# Reshaping a minibinder against sigma-70 region 2

The target is sigma-70 region 2 from Oscillospiraceae, part of a bacterial transcription initiation factor. All structures and binding effects here are computed, and none has been checked by experiment.

Target sequence: MDEQQLQDAFSAGDEAALSAAIDRYGQSLLRYCHHILCDYHEAQDAVQDTFFKAWRYRERLKAAPLQPWLYRLAYTACIDQIRRRKRQLFAPPPPPSSDPDYIGEDLRRALLTLKPAERALVFGRVMEEQPFEVLAQRHGVSAATARQRYQRAKKKLARALAPSHPSCAKEDCL

Starting binder, 78 residues: MEEIKKVFGKNREEAIAFIKKQFKEVIAALSKALDSDGKDAEKKIKELLDANALLSLIYNAVMAGEKPEYEDYKEFFQ

Computed backbone of the complex, before any changes:
Amino acid sequence: MDEQQLQDAFSAGDEAALSAAIDRYGQSLLRYCHHILCDYHEAQDAVQDTFFKAWRYRERLKAAPLQPWLYRLAYTACIDQIRRRKRQLFAPPPPPSSDPDYIGEDLRRALLTLKPAERALVFGRVMEEQPFEVLAQRHGVSAATARQRYQRAKKKLARALAPSHPSCAKEDCL
Amino acid sequence: MEEIKKVFGKNREEAIAFIKKQFKEVIAALSKALDSDGKDAEKKIKELLDANALLSLIYNAVMAGEKPEYEDYKEFFQ
């Protein structure tokens, strides 16, 4: 099923199209949400909320492409999850995963050095390819501020991903 | 991304070792690309984030005892 056929069936209320959309986009949306939330279970909840809302409001999809619309809904779901997390001041934080070998731990650790809004800004710029004007409105700042925060967030992330091993400690000045 | 296709067909132990090596390469390249500016750097960052996500999905499947097949992940290669 090509993208247009899936989009048309989805907006028409074909339940098989919902299943196909989950199969096609579910894992990429999960990774997107996980990069923002840095919590696998919260990311699963955000993806479920995304598809629930996409299905509920599917009639609004008529002229808009399905995939970008799902990512916009996913961003909103992630922000809602962050808001819920802050409101649960008395809930203990979930314990870290017991398997640090699983892949993405280096990126997850680096992402956690950023604020959730900073992560969302980086991924909105890079993965969604949104202009800073759109991201500024989403984040409630000016476009100039969004650009500045994006650049700072990128540098924070680059430093957090850099190996801490000093290659210069072996003296490249031989 | 094309290099990651080589995981399909490997046995479990070979797949795990290959994926771990690919992660290290992706993380190093991502750190570098994040330090750069411009549309070329952003394109590289997106490609590397997609690669990281793909490797994560395949690794989780392998660790759960599944054998990943290209058909299950083909959307990442288009």

The starting design rests on the target through helices 2 and 3. On helix 2, I27, L30, S31 and L34 lie along the target helix spanning K154 to L161. On helix 3, E42 forms a salt bridge with target R125, while I45 and L49 cover the hydrophobic target residues F123, V126 and M127. Binder I19, K20, F23 and Y59 gather around I103 in a target loop.

Each variant mutates the baseline, meaning the best binder design so far.

## Helix 3 and the target loop

Variant 1 is I45A+N52H+A53S+Y59L, and its predicted effect is strongly positive. Where A53 has no steady contact, S53 hydrogen-bonds to target R31 and the backbone of target Y102. H52 reaches target I103 as well as L107, while A45 only grazes target V126 and L59 leaves the interface. The binder shifts, and its S56 bonds to the backbone of target D101. Better pairing with the loop may explain the gain, though no single mutation can claim it. All four enter the baseline.

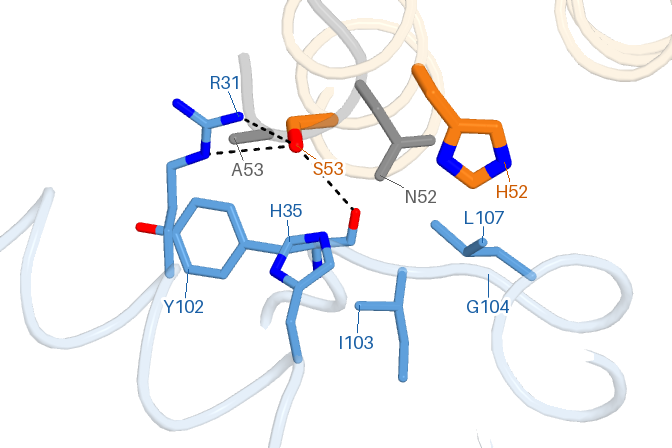
N52H and A53S near target R31, Y102, I103 and L107, with old side chains gray, new ones orange and target residues blue. These views use one predicted model apiece and draw its polar contacts as dashes; only those that persist from model to model count as bonds in the text.

Variant 2, the reversion H52N, is predicted to boost binding. Histidine rests against target I103 and L107, whereas asparagine hydrogen-bonds to the I103 backbone, and binder S53 now also leans on target Y102. A compact amide seems to suit this loop better than a ring, so a successful combination can hide a mutation worth undoing. N52 is carried forward.

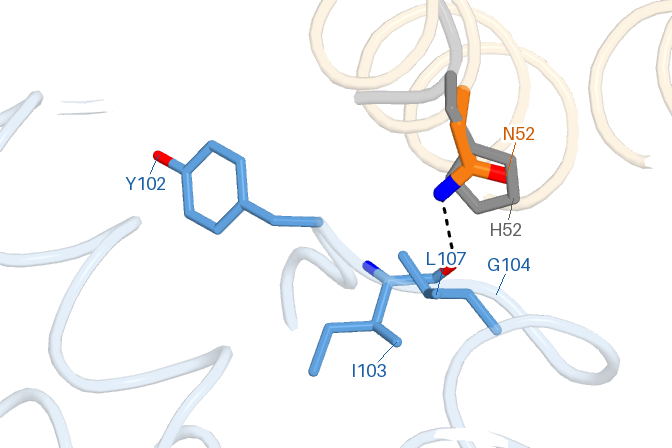
H52N beside target Y102, I103, G104 and L107.

Variant 3, N52H+S53D, is predicted to be harmful. D53 forms a salt bridge with target R31 and a hydrogen bond to target H35, but loses serine's bond to the target Y102 backbone. H52 bonds to the target backbone at G104 instead of I103. Histidine is already the less favored choice there, so aspartate's own effect is unclear. The baseline stays.

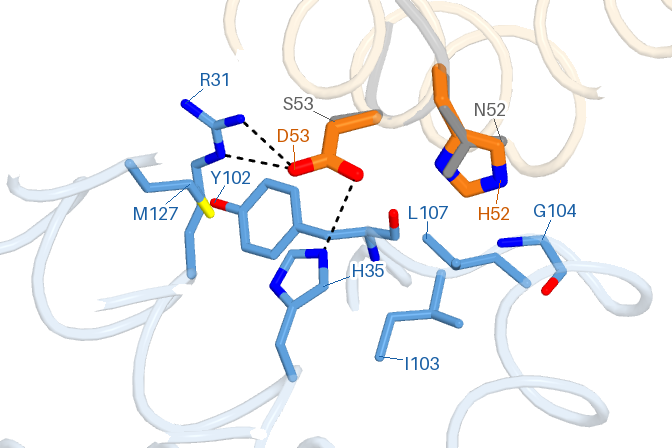
S53D and N52H with target R31, H35, Y102 and G104.

For variant 4, I27V+N52Y, the predicted effect is strongly negative. V27 keeps isoleucine's contacts with target D106 and L161. Y52 trades the bond to the target I103 backbone for packing and backbone bonds at G104 and L107. The large ring may fit poorly, but the contacts alone do not explain so large a loss.

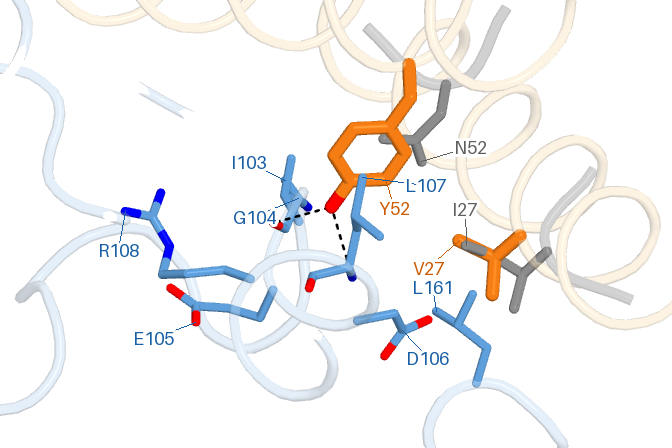
N52Y and I27V among target I103, G104, D106, L107 and L161.

Variant 5, I27N+L49I+S53Y+S56N, is predicted to diminish binding. Y53 and N56 lie against the target loop without the hydrogen bonds of the serines they replace, and binder N52 and N60 lose their bonds to it too. N27 lets go of target D106, and I49 exchanges target V126 for M127. The lost loop bonds are a plausible cause, though the four effects cannot be separated.

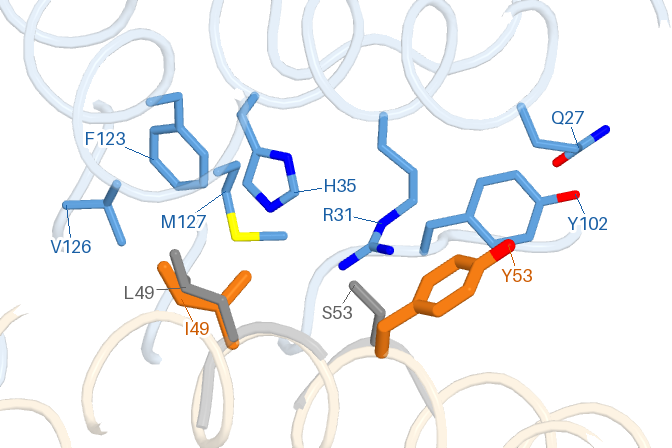
L49I and S53Y near target R31, Y102, F123, V126 and M127.

## Helices 2 and 3 across the target surface

Variant 6 combines L30Q+S36E and is predicted to be very harmful. In the baseline, binder L30 touches target L161, and the S36 backbone bonds to target K154. The variant cannot be placed reliably on the target, so its contacts are unknown. Putting polar glutamine at a hydrophobic contact may be costly.

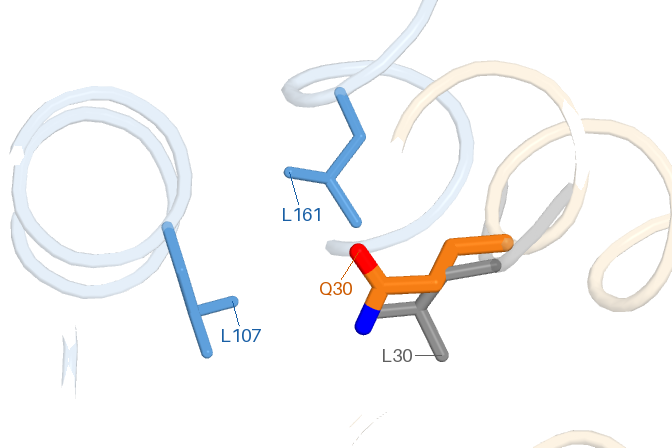
L30Q laid onto the earlier design's pose, with target L107 and L161.

With D35N+L49F+N52L+S56E, variant 7 has a strongly negative predicted effect. Leucine has no side-chain donor to replace N52's bond to target I103, and E56 bonds to target Y102 in place of the D101 and G104 backbone. F49 adds contact with target M127, while N35 swaps a bond to target K155 for contact with A158. The binder shifts and S53 loses its hydrogen bonds, suggesting that the added packing cannot repay the disruption at the loop.

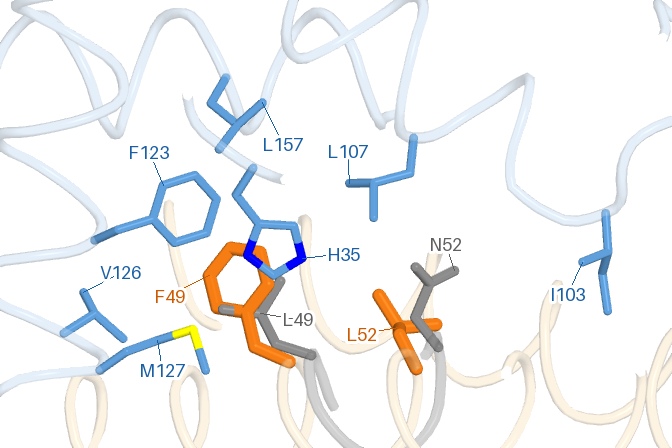
L49F and N52L with target I103, L107, F123, V126 and M127.

Variant 8, D35E+E42H+S53F+S56N, is predicted to diminish binding sharply. The pose changes, and both F53 and N56 leave the loop for the area around target H34. H42 keeps a bond to target Y150 but lacks the salt bridge to R125, and E35 loses the bond to target K155. Binder N52 and L57 also release the loop, which may be the main cost.

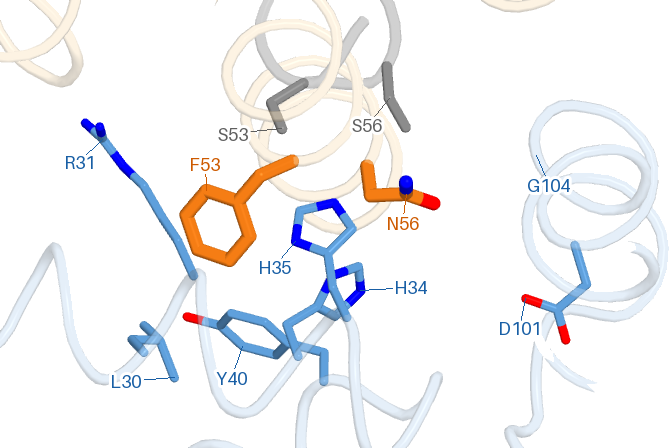
S53F and S56N with target R31, H34, Y40, D101 and G104.

Variant 9, I27N+L49M+D50S+S56N, is predicted to be harmless, with no clear gain. M49 keeps target F123 and V126 and adds M127, while N56 bonds to the target backbone at D101 and I103. However, S50 gives up a salt bridge to target R31, N27 loses target D106, and binder N52, S53 and N60 shed hydrogen bonds. Gains and losses may cancel, so these bonds do not appear indispensable. The baseline is retained.

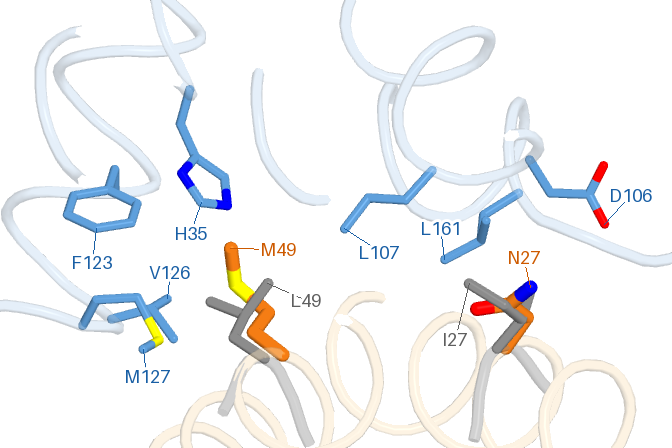
L49M and I27N near target D106, F123, V126, M127 and L161.

## The edges of the interface

The predicted effect of variant 10, K21E, is neutral. Neither side chain at this helix 2 position contacts the target steadily, which probably explains why reversing the charge matters so little. The mutation is not kept.

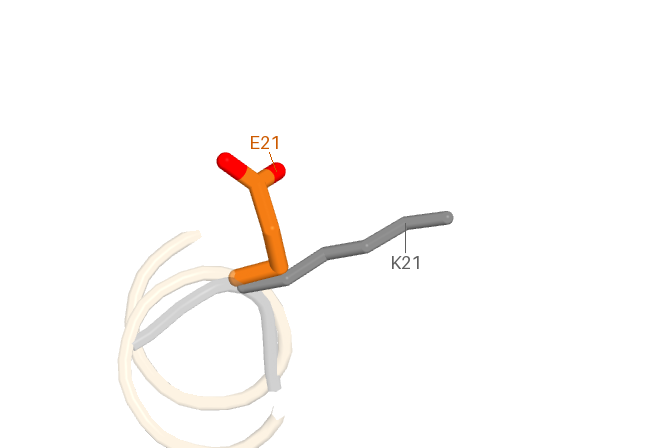
K21E, with no target residue close enough to be drawn.

Variant 11, D35S, is predicted to leave binding about the same. On helix 2, the D35 backbone bonds to target K155, whereas serine only brushes target K155 and A158. That bond seems to contribute little, and D35 stays.

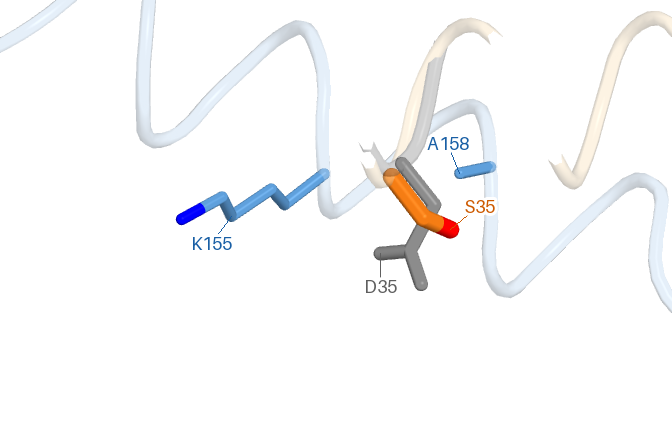
D35S beside target K155 and A158.

Variant 12, F23M+F76W, is predicted to be helpful. Neither phenylalanine has a steady target contact in the baseline. W76, on helix 4, now lies against target R31, while M23 only skims target G104 and binder I27 gains target L107. Tryptophan's broad ring is a good partner for arginine and may supply the gain, although the mutations are not tested separately. Both join the baseline.

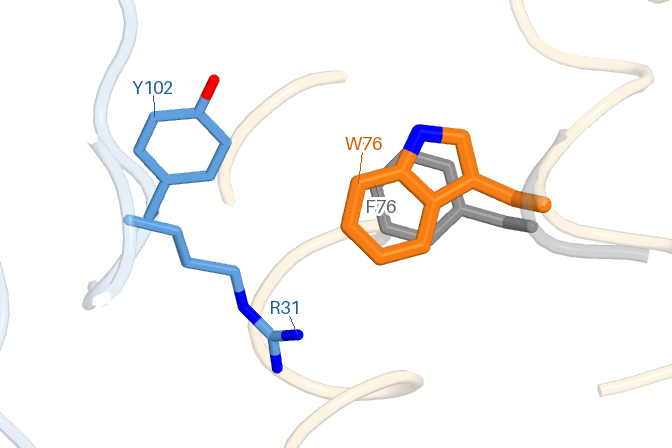
F76W with target R31 and Y102.

## The hydrophobic patch and its surroundings

Variant 13, M23H+K46M+L49D+N60S, has a strongly negative predicted effect. No reliable bound arrangement emerges, so only the old contacts offer clues. M23 is marginal, K46 touches target E129, N60 bonds to the target backbone at S97 and D99, and L49 covers target F123 and V126. Burying charged aspartate on that patch is a likely, but unproven, culprit.

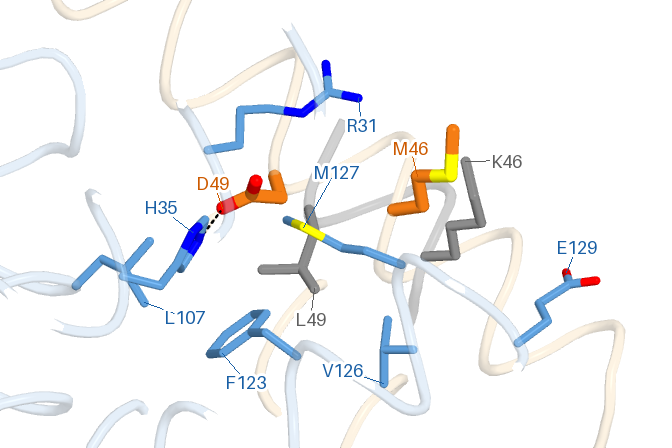
L49D and K46M with target F123, V126, M127 and E129.

Variant 14, A45M+L49M+D50Q+N60D, is predicted to diminish binding. The methionines extend the packing, M45 onto target V126 and K154, and M49 onto target M127. Yet Q50 loses the salt bridge to target R31, binder S53 loses its bond there, and D60 bonds to the target backbone at D101 instead of S97 and D99. Variant 9 tolerates L49M and similar losses at that arginine, so A45M, N60D or the combination may be responsible.

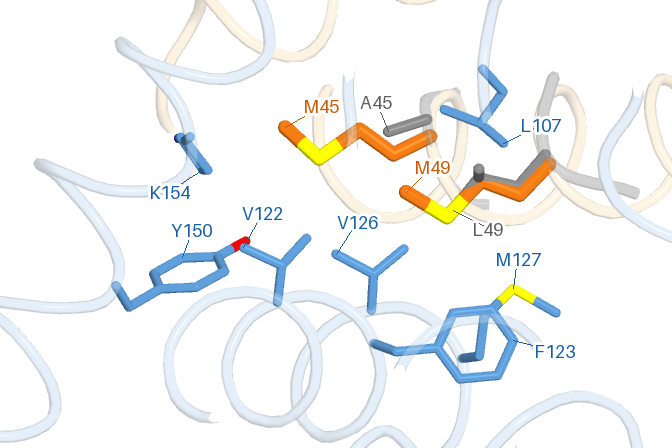
L49M and A45M among target F123, V126, M127 and K154.

For variant 15, D35E+E42H, the predicted effect is neutral, and the baseline stands. E35 touches target A158 instead of pairing with K155, and H42 loses both the salt bridge to target R125 and the bond to Y150. Such polar contacts may be worth little when water competes for them. Both mutations also occur in variant 8, so suspicion there falls on S53F, perhaps together with S56N, though the baselines differ.

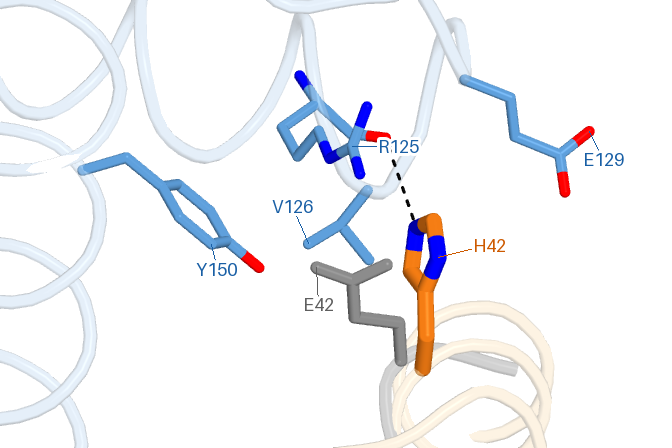
E42H near target R125, V126, E129 and Y150.

Variant 16, I27K+A64I, is predicted to be harmless but no better. K27 retains contact with target D106 and L161 and adds a salt bridge to D106, while losing L107. I64 reaches target S98, where alanine has no steady contact. The new contacts bring no evident net benefit, and neither mutation is kept.

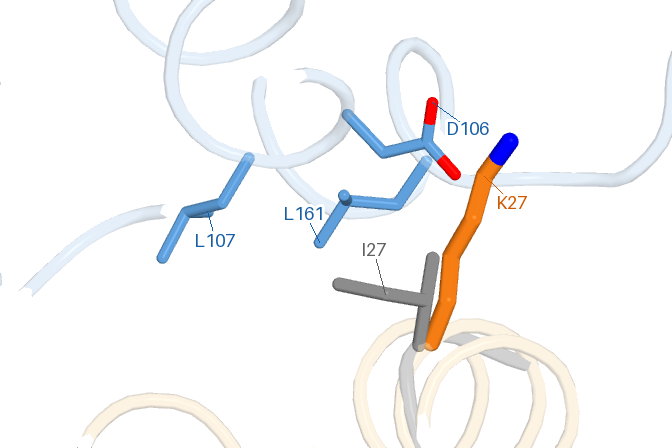
I27K with target D106, L107 and L161.

## The interface as a whole

The best design is variant 12, which differs from the start by F23M+I45A+A53S+Y59L+F76W. Together these mutations have a strongly positive predicted effect, and the interface is modeled with confidence.

Final binder: MEEIKKVFGKNREEAIAFIKKQMKEVIAALSKALDSDGKDAEKKAKELLDANSLLSLILNAVMAGEKPEYEDYKEWFQ

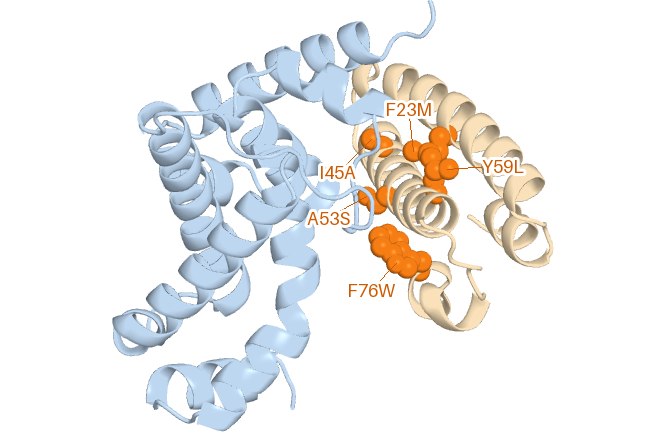
The final complex, with the target pale blue, the binder pale orange and side chains that differ from the start as orange spheres.

The predictions favor a binder that offers small polar side chains to the backbone of the target loop from S97 to G104. Binder N52, S53, S56 and N60 fill this role, with L57 resting on target P100 and Y102. Of these, only the preference for N52 over histidine is isolated. Beside the loop, binder D50, S53 and W76 meet target R31 with a negative charge, a hydroxyl and an aromatic ring.

Hydrophobic side chains are favored at binder position 49, leucine or possibly methionine against target F123 and V126, and at positions 30 and 34 along the target helix bearing L161. Binder positions 21, 27, 35 and 42 accept some substitutions, and extra salt bridges bring no dependable predicted gain. Judging from combined mutations, the predictions favor avoiding bulky residues at binder positions 52 and 53, a charge at 49 and a polar residue at 30.